A binder for this site on a DUF6455 domain-containing protein had to cover exposed aromatic and aliphatic side chains while accommodating the amides and charged groups among them. Burying nonpolar surface is generally favorable, but a polar group that loses its water usually needs a new partner.

Target sequence: MSDLDMPTQPNLVLGPENDHYWLVQRMAKATGIDLVRAANTDILTQQDWAGIVTHCRGCTWSDGCGRWLDQPDDAQRDLPKPCINRKRLAEIKAELEEL

Starting minibinder, 87 residues: MSAEEIKELAKEVLRELKRRRDEEALREILRYVKMNGFRNAADDFIRKFMESPENDEEAIDDMATMLVLNAKDAKELAEVLKRIKNQ

A model of the two together, with the target as the first chain:
Amino acid sequence: MSDLDMPTQPNLVLGPENDHYWLVQRMAKATGIDLVRAANTDILTQQDWAGIVTHCRGCTWSDGCGRWLDQPDDAQRDLPKPCINRKRLAEIKAELEEL
Amino acid sequence: MSAEEIKELAKEVLRELKRRRDEEALREILRYVKMNGFRNAADDFIRKFMESPENDEEAIDDMATMLVLNAKDAKELAEVLKRIKNQ
């Protein structure tokens, strides 16, 4: 658990869980993974989603993740190697591409 | 309703709530989201959402995605969205 609530917005104090929901969502968007479509097609179950967020909360690269995500987004990027969810997100992306 | 259909409904509702600056309606919708500790942070989420420009489709898409992925029950979320749409 992170006791450091570093708001990503002015005057915003978020618990670590709230921050990591957004980080995973931003990561998926930046790397071309449509999470809602994955959920709609049962590629991403609610149990999978909860697990992904939980793993993200344990990540020691979260500052680097934020900086990586803040880069200008010219095109869909590859999943960054330091992302703790890299493998699972890559699997979801591959399954979506087979639809 | 599919998750994708609920997301589109959510975007429609969120556009209207943003235009009207209806924070209480958005707070009501957020009660149907299963984020632990979310109630304590809801005001900050609402403020951020309402502070962005009215035509910020990225903010609307991001919030709609969050609602759908974290809904306690997809049917209940759809019902509250429909209810608020018809106010």

All structures and changes in binding were computed, not measured. Each round made one or more swaps in the binder, starting from the best design so far, called the parent.

## Round 1

The swaps were p.Glu4Ser, p.Phe45Leu, p.Arg47Gln and p.Leu69Phe. In helix 1, Glu4 had touched target Arg37 and Asn40. In helix 3, Phe45 had rested on target Leu12 and Trp22, while Arg47 had no steady partner. Leu69, in helix 4, had nestled against target Leu35 and Trp49.

The prediction was a large loss in affinity, and the parent stayed. Ser4 only grazed the target, Leu45 lost contact, and the binder shifted. Phe69 reached target Ala39 and Leu44 but lost a backbone hydrogen bond to Gln46. Either lost packing or the bulkier ring could have been responsible.

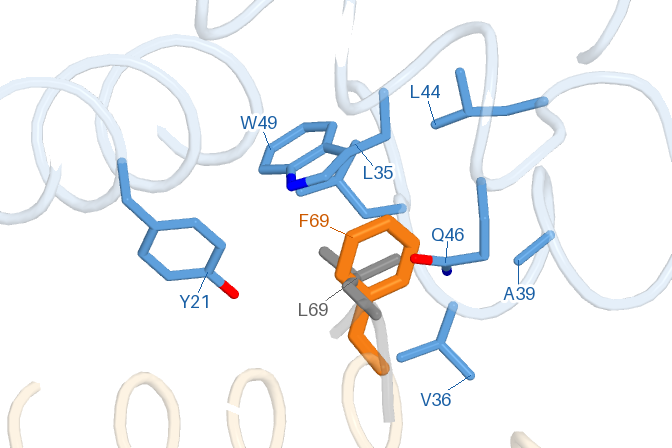
The p.Leu69Phe swap, with the old side chain gray, the new one orange, and target residues including Leu35, Ala39, Leu44 and Trp49 blue. Only one of the repeated predictions is pictured each time, with dashes for its possible hydrogen bonds; a bond that most other predictions lack is treated as absent in the text.

## Round 2

This round combined p.Ala3Leu, p.Arg39Gly, p.Ala59Ile and p.Met63Phe. Ala3 in helix 1 had touched target Asn40, and Met63 in helix 4 had grazed target Trp22. Binder Arg39 and Ala59 had no lasting target contacts.

In the model, the variant looked like a better binder, and it became the parent. Leu3 added target Ala39, and Phe63 settled against target Trp22. In the shifted pose, binder Asn36 met target Glu17 and binder Met66 met target Tyr21. Fuller nonpolar packing plausibly helped, though no single swap could be credited.

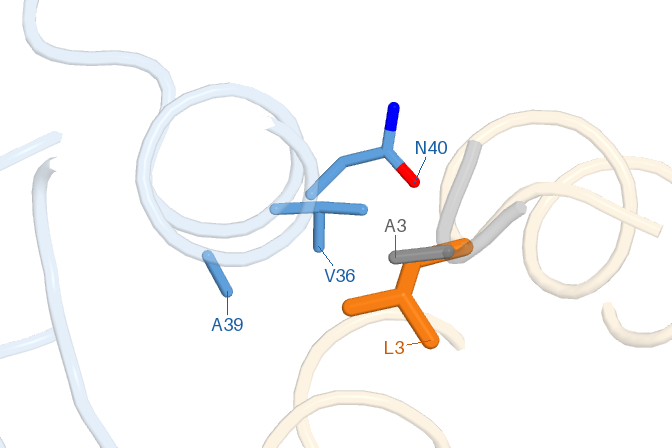
The p.Ala3Leu swap beside target Val36, Ala39 and Asn40.

## Round 3

The swap p.Val68Phe replaced a helix 4 valine that had sat against target Val36.

With it installed, the binder was predicted to be far inferior, and the swap was dropped. Phe68 found no steady contact, the binder moved, and its Leu3 lost packing with target Ala39 and a backbone hydrogen bond to Asn40. The ring was probably too large for the space, and new contacts near target Tyr21 did not compensate.

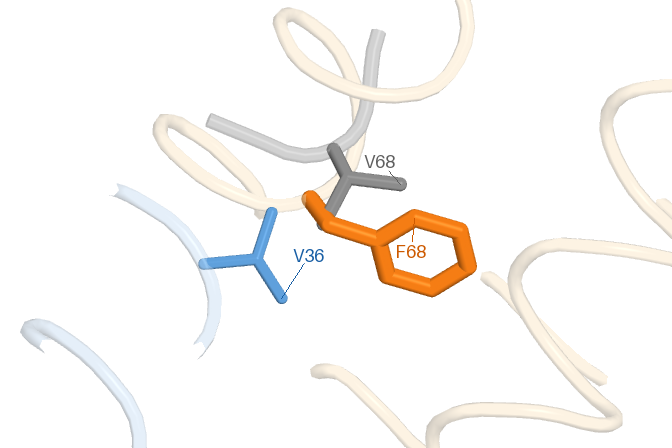
The p.Val68Phe swap with target Val36.

## Round 4

Near the binder's amino terminus, p.Ser2Thr changed a residue that had brushed target Asn40.

Predicted affinity was essentially unaltered, so the parent stood. Thr2 made the same marginal contact, suggesting that its extra methyl had little to cover. Elsewhere, binder Phe38 gained packing while binder Asn36 left target Glu17.

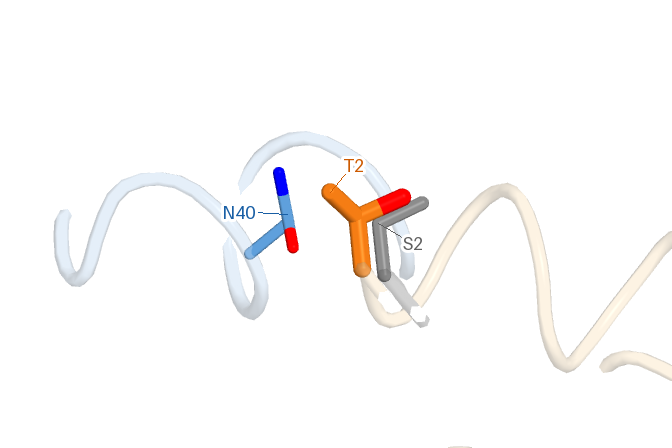
The p.Ser2Thr swap near target Asn40.

## Round 5

Here p.Leu3Lys, p.Met35Ile, p.Asn36Asp and p.Met66Gln came together. Leu3 had touched target Ala39 and Asn40, and Met66 in helix 4 had lain against target Tyr21 and Trp22. Of the loop residues, Asn36 had hydrogen-bonded to target Glu17 and Met35 had no steady partner.

The computed result was probably no real difference, and none was kept. Lys3 preserved leucine's contacts, while Asp36 lost target Glu17, perhaps through charge repulsion. Gln66 hydrogen-bonded to target Gln25 and the Tyr21 backbone. Gains and losses may have cancelled in the shifted pose.

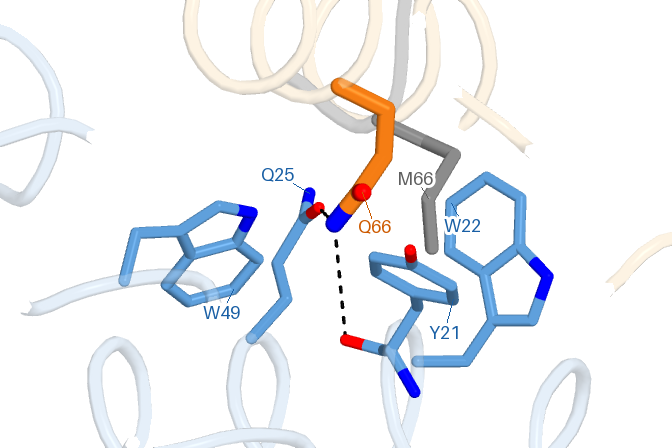
The p.Met66Gln swap among target Tyr21, Trp22, Gln25 and Trp49.

## Round 6

The swaps were p.Ala41Ser, p.Phe63Met, p.Met66Tyr and p.Val68Ile. Loop residue Ala41 had no steady contact. Phe63 had covered target Trp22, Met66 target Tyr21 and Trp22, and Val68 target Val36.

The modelled variant looked neither better nor worse than the parent, which was retained. The pose shifted, Met63 only grazed target Trp22, and Tyr66 packed against target Tyr21 but not Trp22. Ile68 still met target Val36, suggesting room for a modestly larger branched side chain.

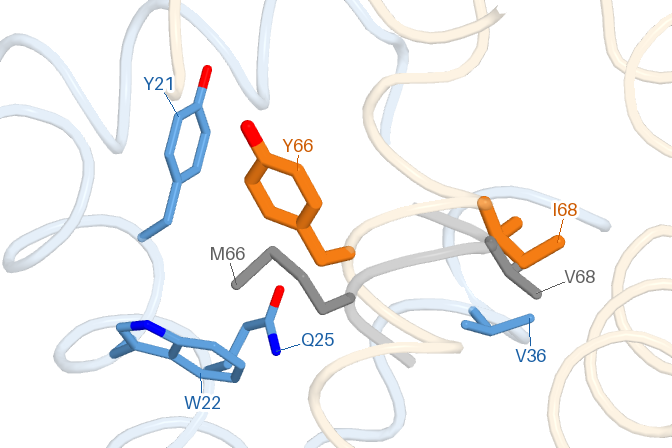
The p.Met66Tyr and p.Val68Ile swaps with target Tyr21, Trp22, Gln25 and Val36.

## Round 7

This variant carried p.Ala41Met, p.Asp44Lys, p.Asp62Asn and p.Phe63Ile. Binder Ala41 and Asp44 had lacked steady partners. In helix 4, Asp62 had formed a salt bridge with target Lys29, and Phe63 had rested on target Trp22.

With these installed, the binder was expected to be inferior, and the parent stayed. Met41 reached target Asn18 and Asn62 touched target Trp22, but the salt bridge was gone and Ile63 scarcely met the tryptophan. Losing the charge pair, the aromatic packing or both was a plausible cause.

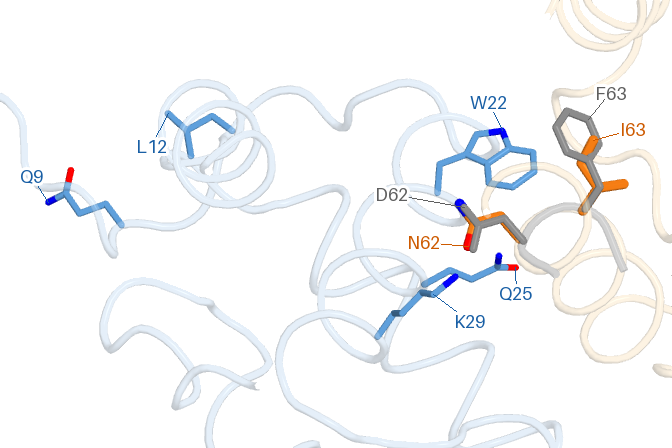
The p.Asp62Asn and p.Phe63Ile swaps near target Trp22, Gln25 and Lys29.

## Round 8

The swap p.Asp61Glu lengthened another helix 4 acid that had paired with target Lys29.

Computed affinity was about the same, and Asp61 was retained. Glu61 held no steady contact as the pose shifted. This salt bridge may therefore have contributed little, as is common for charge pairs exposed to water.

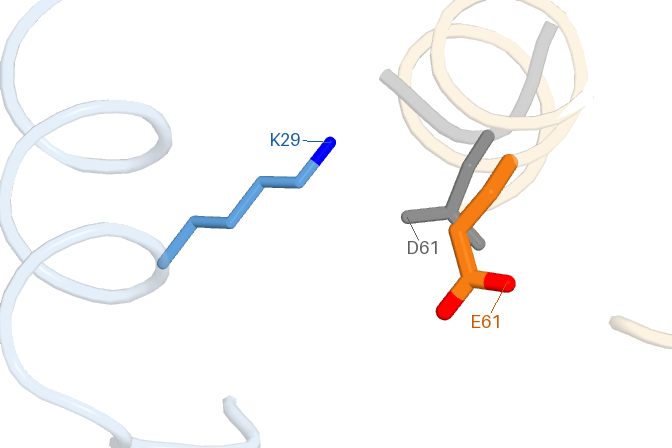
The p.Asp61Glu swap with target Lys29.

## Round 9

In helix 3, p.Asp44Leu replaced an acid with no lasting target contact.

The prediction indicated no real difference, leaving the parent in place. Leu44 found no partner either, so the added nonpolar surface probably went unused. Binder Phe38 gained target Tyr21 while binder Asn36 lost target Glu17.

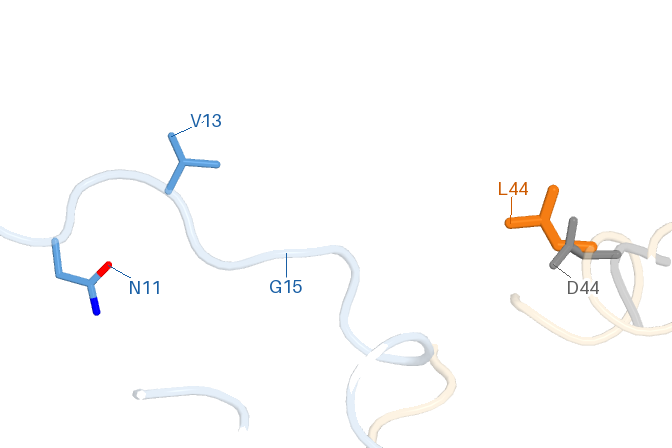
The p.Asp44Leu swap with target Asn11, Val13 and Gly15.

## Round 10

The swap p.Leu69Ile moved the branch point of a side chain that had packed against target Leu35 and Trp49.

The variant looked no better or worse in the model and was set aside. Ile69 kept that packing and the backbone hydrogen bond to target Gln46. This patch apparently accepted either aliphatic shape.

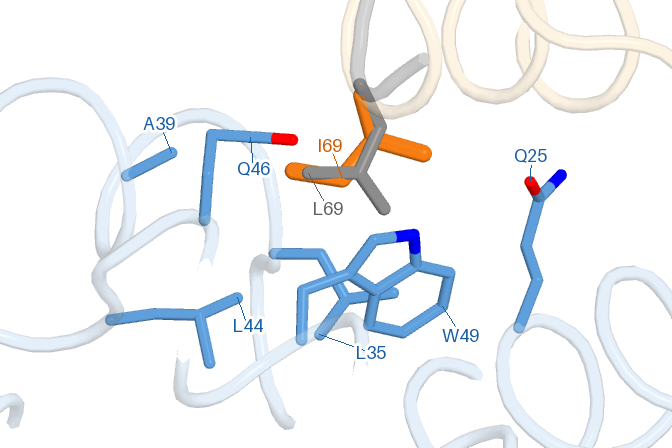
The p.Leu69Ile swap among target Leu35, Gln46 and Trp49.

## Round 11

This round joined p.Leu3Tyr, p.Lys48Arg, p.Phe63Trp and p.Leu69Ile. Leu3 had met target Ala39 and Asn40, Phe63 target Trp22, and Leu69 target Leu35 and Trp49. Lys48 in helix 3 had no steady partner.

The resulting binder was predicted to be equivalent, so the parent stood. Tyr3, Trp63 and Ile69 preserved the packing, with Ile69 adding target Leu44 but losing its backbone bond to Gln46. Arg48 formed a salt bridge with target Asp19. Contacts lost at binder Glu4 and Asn36 as the pose moved may have offset the gains.

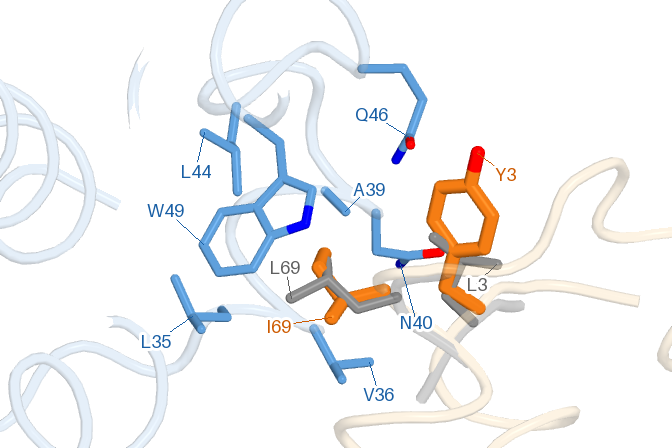
The p.Leu69Ile and p.Leu3Tyr swaps with target Leu35, Ala39, Asn40, Leu44 and Trp49.

## Round 12

The swap p.Phe45Glu put an acid in place of the helix 3 ring that had leaned on target Trp22.

Predicted affinity improved, and this variant became the parent. Glu45 still lay against target Trp22 and now also hydrogen-bonded to it. Tryptophan's ring NH can donate to a carboxylate, a pairing unavailable to phenylalanine or leucine, which likely explained the gain. Meanwhile, binder Met35 replaced Met66 in packing against target Tyr21.

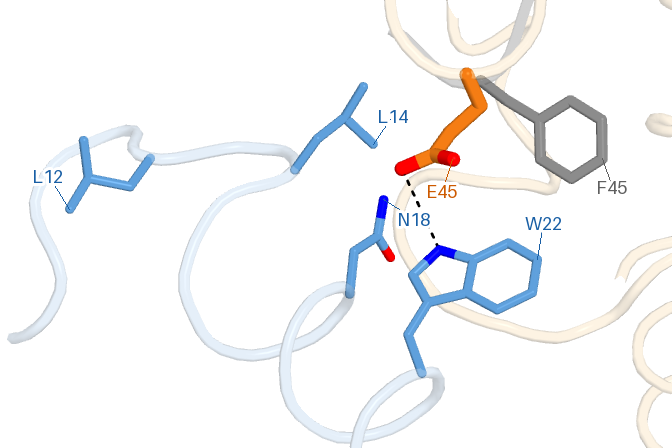
The p.Phe45Glu swap near target Leu12, Leu14, Asn18 and Trp22.

## Round 13

The swaps were p.Glu4Tyr, p.Gly37Leu, p.Phe38Arg and p.Lys48Tyr. Glu4 had touched target Arg37 and hydrogen-bonded to Asn40, close to the like-charged Asp34. In the binder's loop, Phe38 had packed against target Asn18 and Gly37 had grazed it. Lys48 had brushed target Trp22.

The model pointed to a loss in affinity, and the parent stayed. Tyr4 hydrogen-bonded to target Asp34 and touched Val36 and Arg37, but Arg38 and Tyr48 had no steady partners. Lost loop packing or the removal of a flexible glycine might have outweighed the new contacts.

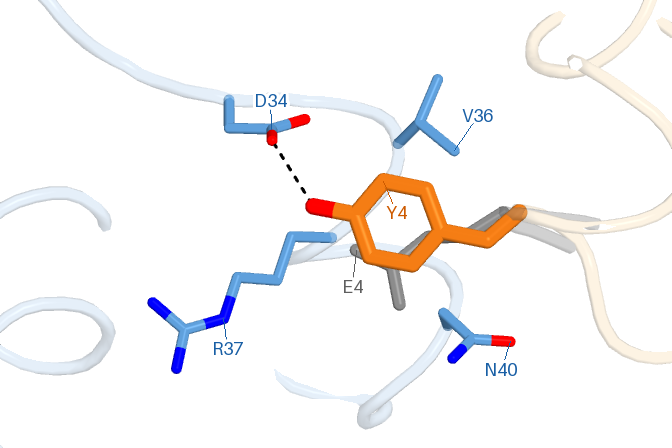
The p.Glu4Tyr swap among target Asp34, Val36, Arg37 and Asn40.

## Round 14

On its own, p.Glu4Leu removed the acid that had sat near target Asp34 and contacted Arg37 and Asn40.

The modelled variant looked level with the parent and was not adopted. Leu4 lay against target Val36, Arg37 and Asn40. Extra packing and relief of repulsion may have balanced the lost hydrogen bond.

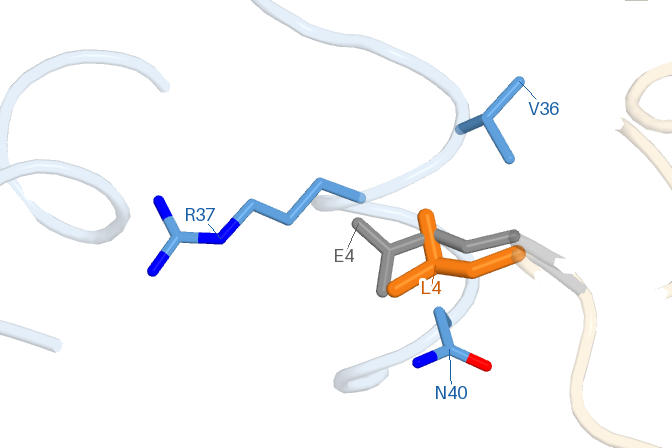
The p.Glu4Leu swap beside target Val36, Arg37 and Asn40.

## Round 15

This variant combined p.Glu45Phe, p.Phe63Met, p.Val68Ala and p.Glu76Lys. Glu45 and Phe63 had both engaged target Trp22, and Val68 had touched target Val36. Glu76 in helix 5 had no steady contact.

With these installed, the binder was predicted to be inferior, and none was kept. Phe45 met target Trp22 without a hydrogen bond, Met63 hardly reached it, and Ala68 still touched target Val36. The result fitted round 12, although thinner packing at binder positions 63 and 68 could also have contributed.

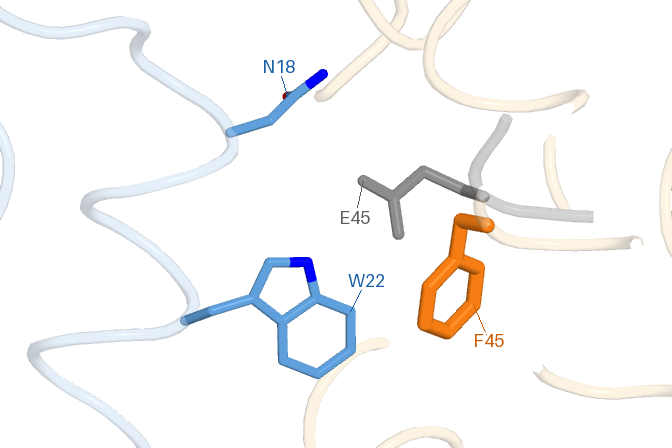
The p.Glu45Phe swap with target Asn18 and Trp22.

## Round 16

The swap p.Phe38Leu shrank a loop residue that had rested on target Asn18.

Modelled affinity was essentially unaltered, and Phe38 stayed. Leu38 only skimmed target Asn18, suggesting that the ring's contact there was worth little.

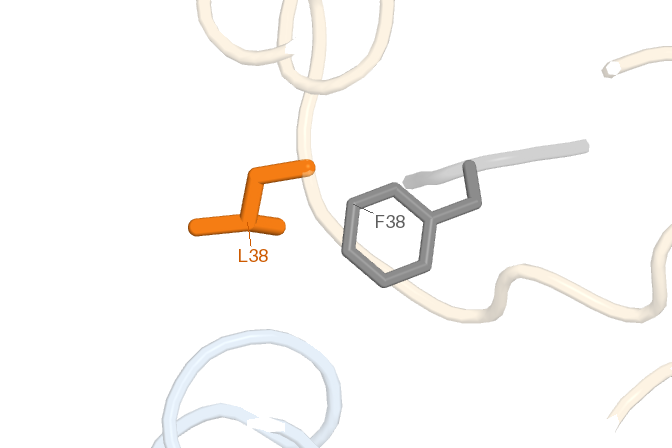
The p.Phe38Leu swap, with the old binder laid onto the new pose and no target residue close enough to draw.

## Round 17

In helix 1, p.Lys7Gln replaced a lysine that had lain against target Val36.

The prediction was no real difference, so the parent was retained. Gln7 kept the contact, which probably depended on the side chain's methylene groups more than its charge. Elsewhere, binder Glu58 gained a salt bridge with target Lys29.

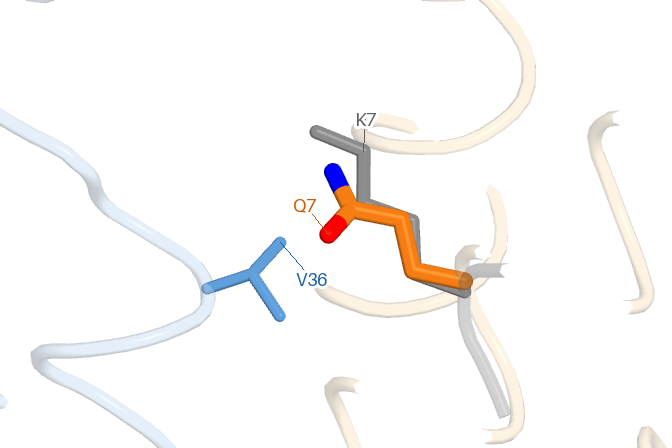
The p.Lys7Gln swap beside target Val36.

## Round 18

The swap p.Met35Glu introduced a charge at a loop position that had packed against target Tyr21.

In the model, the variant looked like a better binder than the parent, and it was carried forward. Glu35 itself had no steady target contact. Instead, binder Met66 returned to target Tyr21, giving up its backbone hydrogen bond to Gln25. Binder Asn70 hydrogen-bonded to the same tyrosine, and binder Lys34 packed against target Gln46. The benefit seemed indirect, perhaps because a side chain that prefers water left the tyrosine to helix 4.

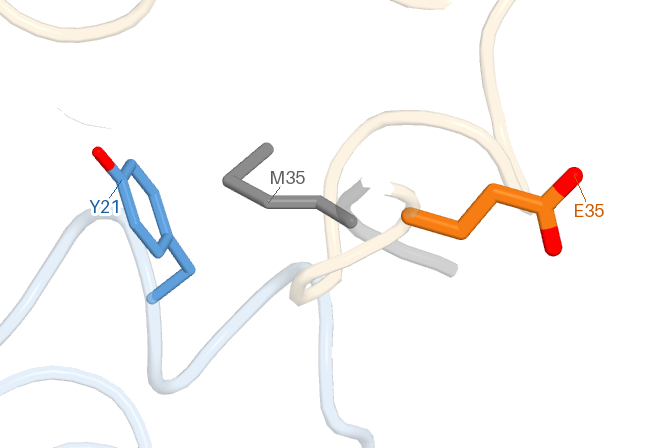
The p.Met35Glu swap with target Tyr21.

## Round 19

In helix 4, p.Glu58Gln neutralized an acid that had only glancing contact with target Lys29.

With this swap, the binder was expected to be equivalent, and the parent stood. Gln58 hydrogen-bonded to target Lys29, probably adding little because binder Asp61 and Asp62 already paired with that lysine.

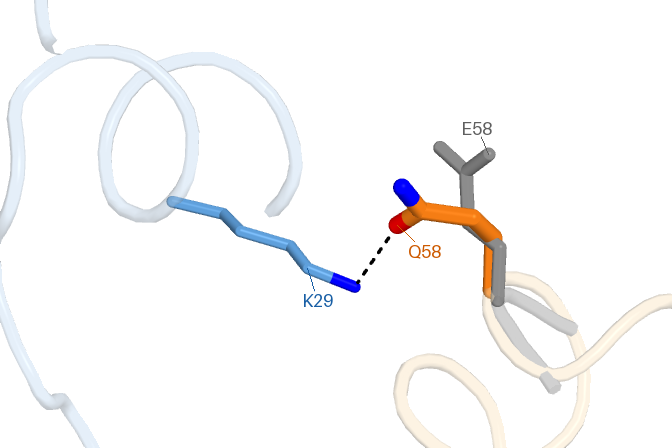
The p.Glu58Gln swap near target Lys29.

## The resulting design

The best design came from round 18 and was predicted to bind far better than the start, with a confidently modelled interface. It carried p.Ala3Leu, p.Met35Glu, p.Arg39Gly, p.Phe45Glu, p.Ala59Ile and p.Met63Phe.

Final sequence: MSLEEIKELAKEVLRELKRRRDEEALREILRYVKENGFGNAADDEIRKFMESPENDEEIIDDFATMLVLNAKDAKELAEVLKRIKNQ

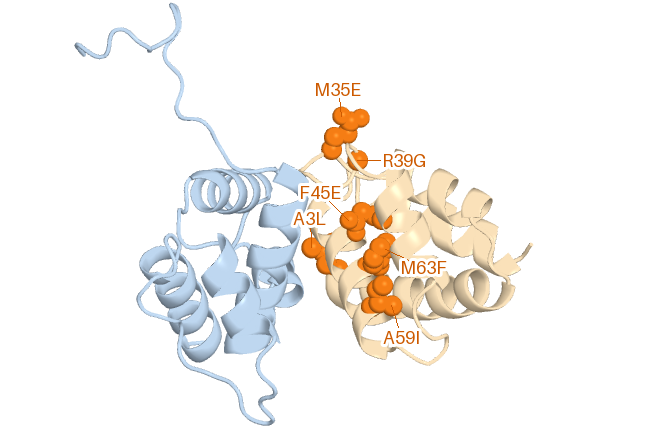
The whole final complex, with the target pale blue, the binder pale orange and side chains that differ from the start as orange spheres.

## What the predictions favored

Binder helix 4 carried most of the interface. The predictions favored branched aliphatic residues at position 68, against target Val36, and position 69, against target Leu35 and Trp49. Isoleucine was tolerated at both. Phenylalanine was best avoided, clearly at 68 and more tentatively at 69, where it appeared only alongside other swaps.

Around the target's aromatic residues, the models preferred packing combined with hydrogen bonds. Target Trp22 was served by binder Glu45, whose benefit was isolated, and Phe63, whose benefit was not. Target Tyr21 was met by binder Met66 and Asn70, with glutamate preferred over methionine at loop position 35. Of the binder's acids facing target Lys29, Asp62 seemed the one most worth keeping, although that evidence came from combined swaps.

Binder helix 1 was more permissive. Leucine, lysine and tyrosine at position 3 all reached target Ala39 and Asn40, while Leu4 and Gln7 left predicted binding about the same. Extra contacts did not reliably help. The predictions favored side chains sized to the nonpolar patch and polar partners for the target's aromatic NH and OH groups.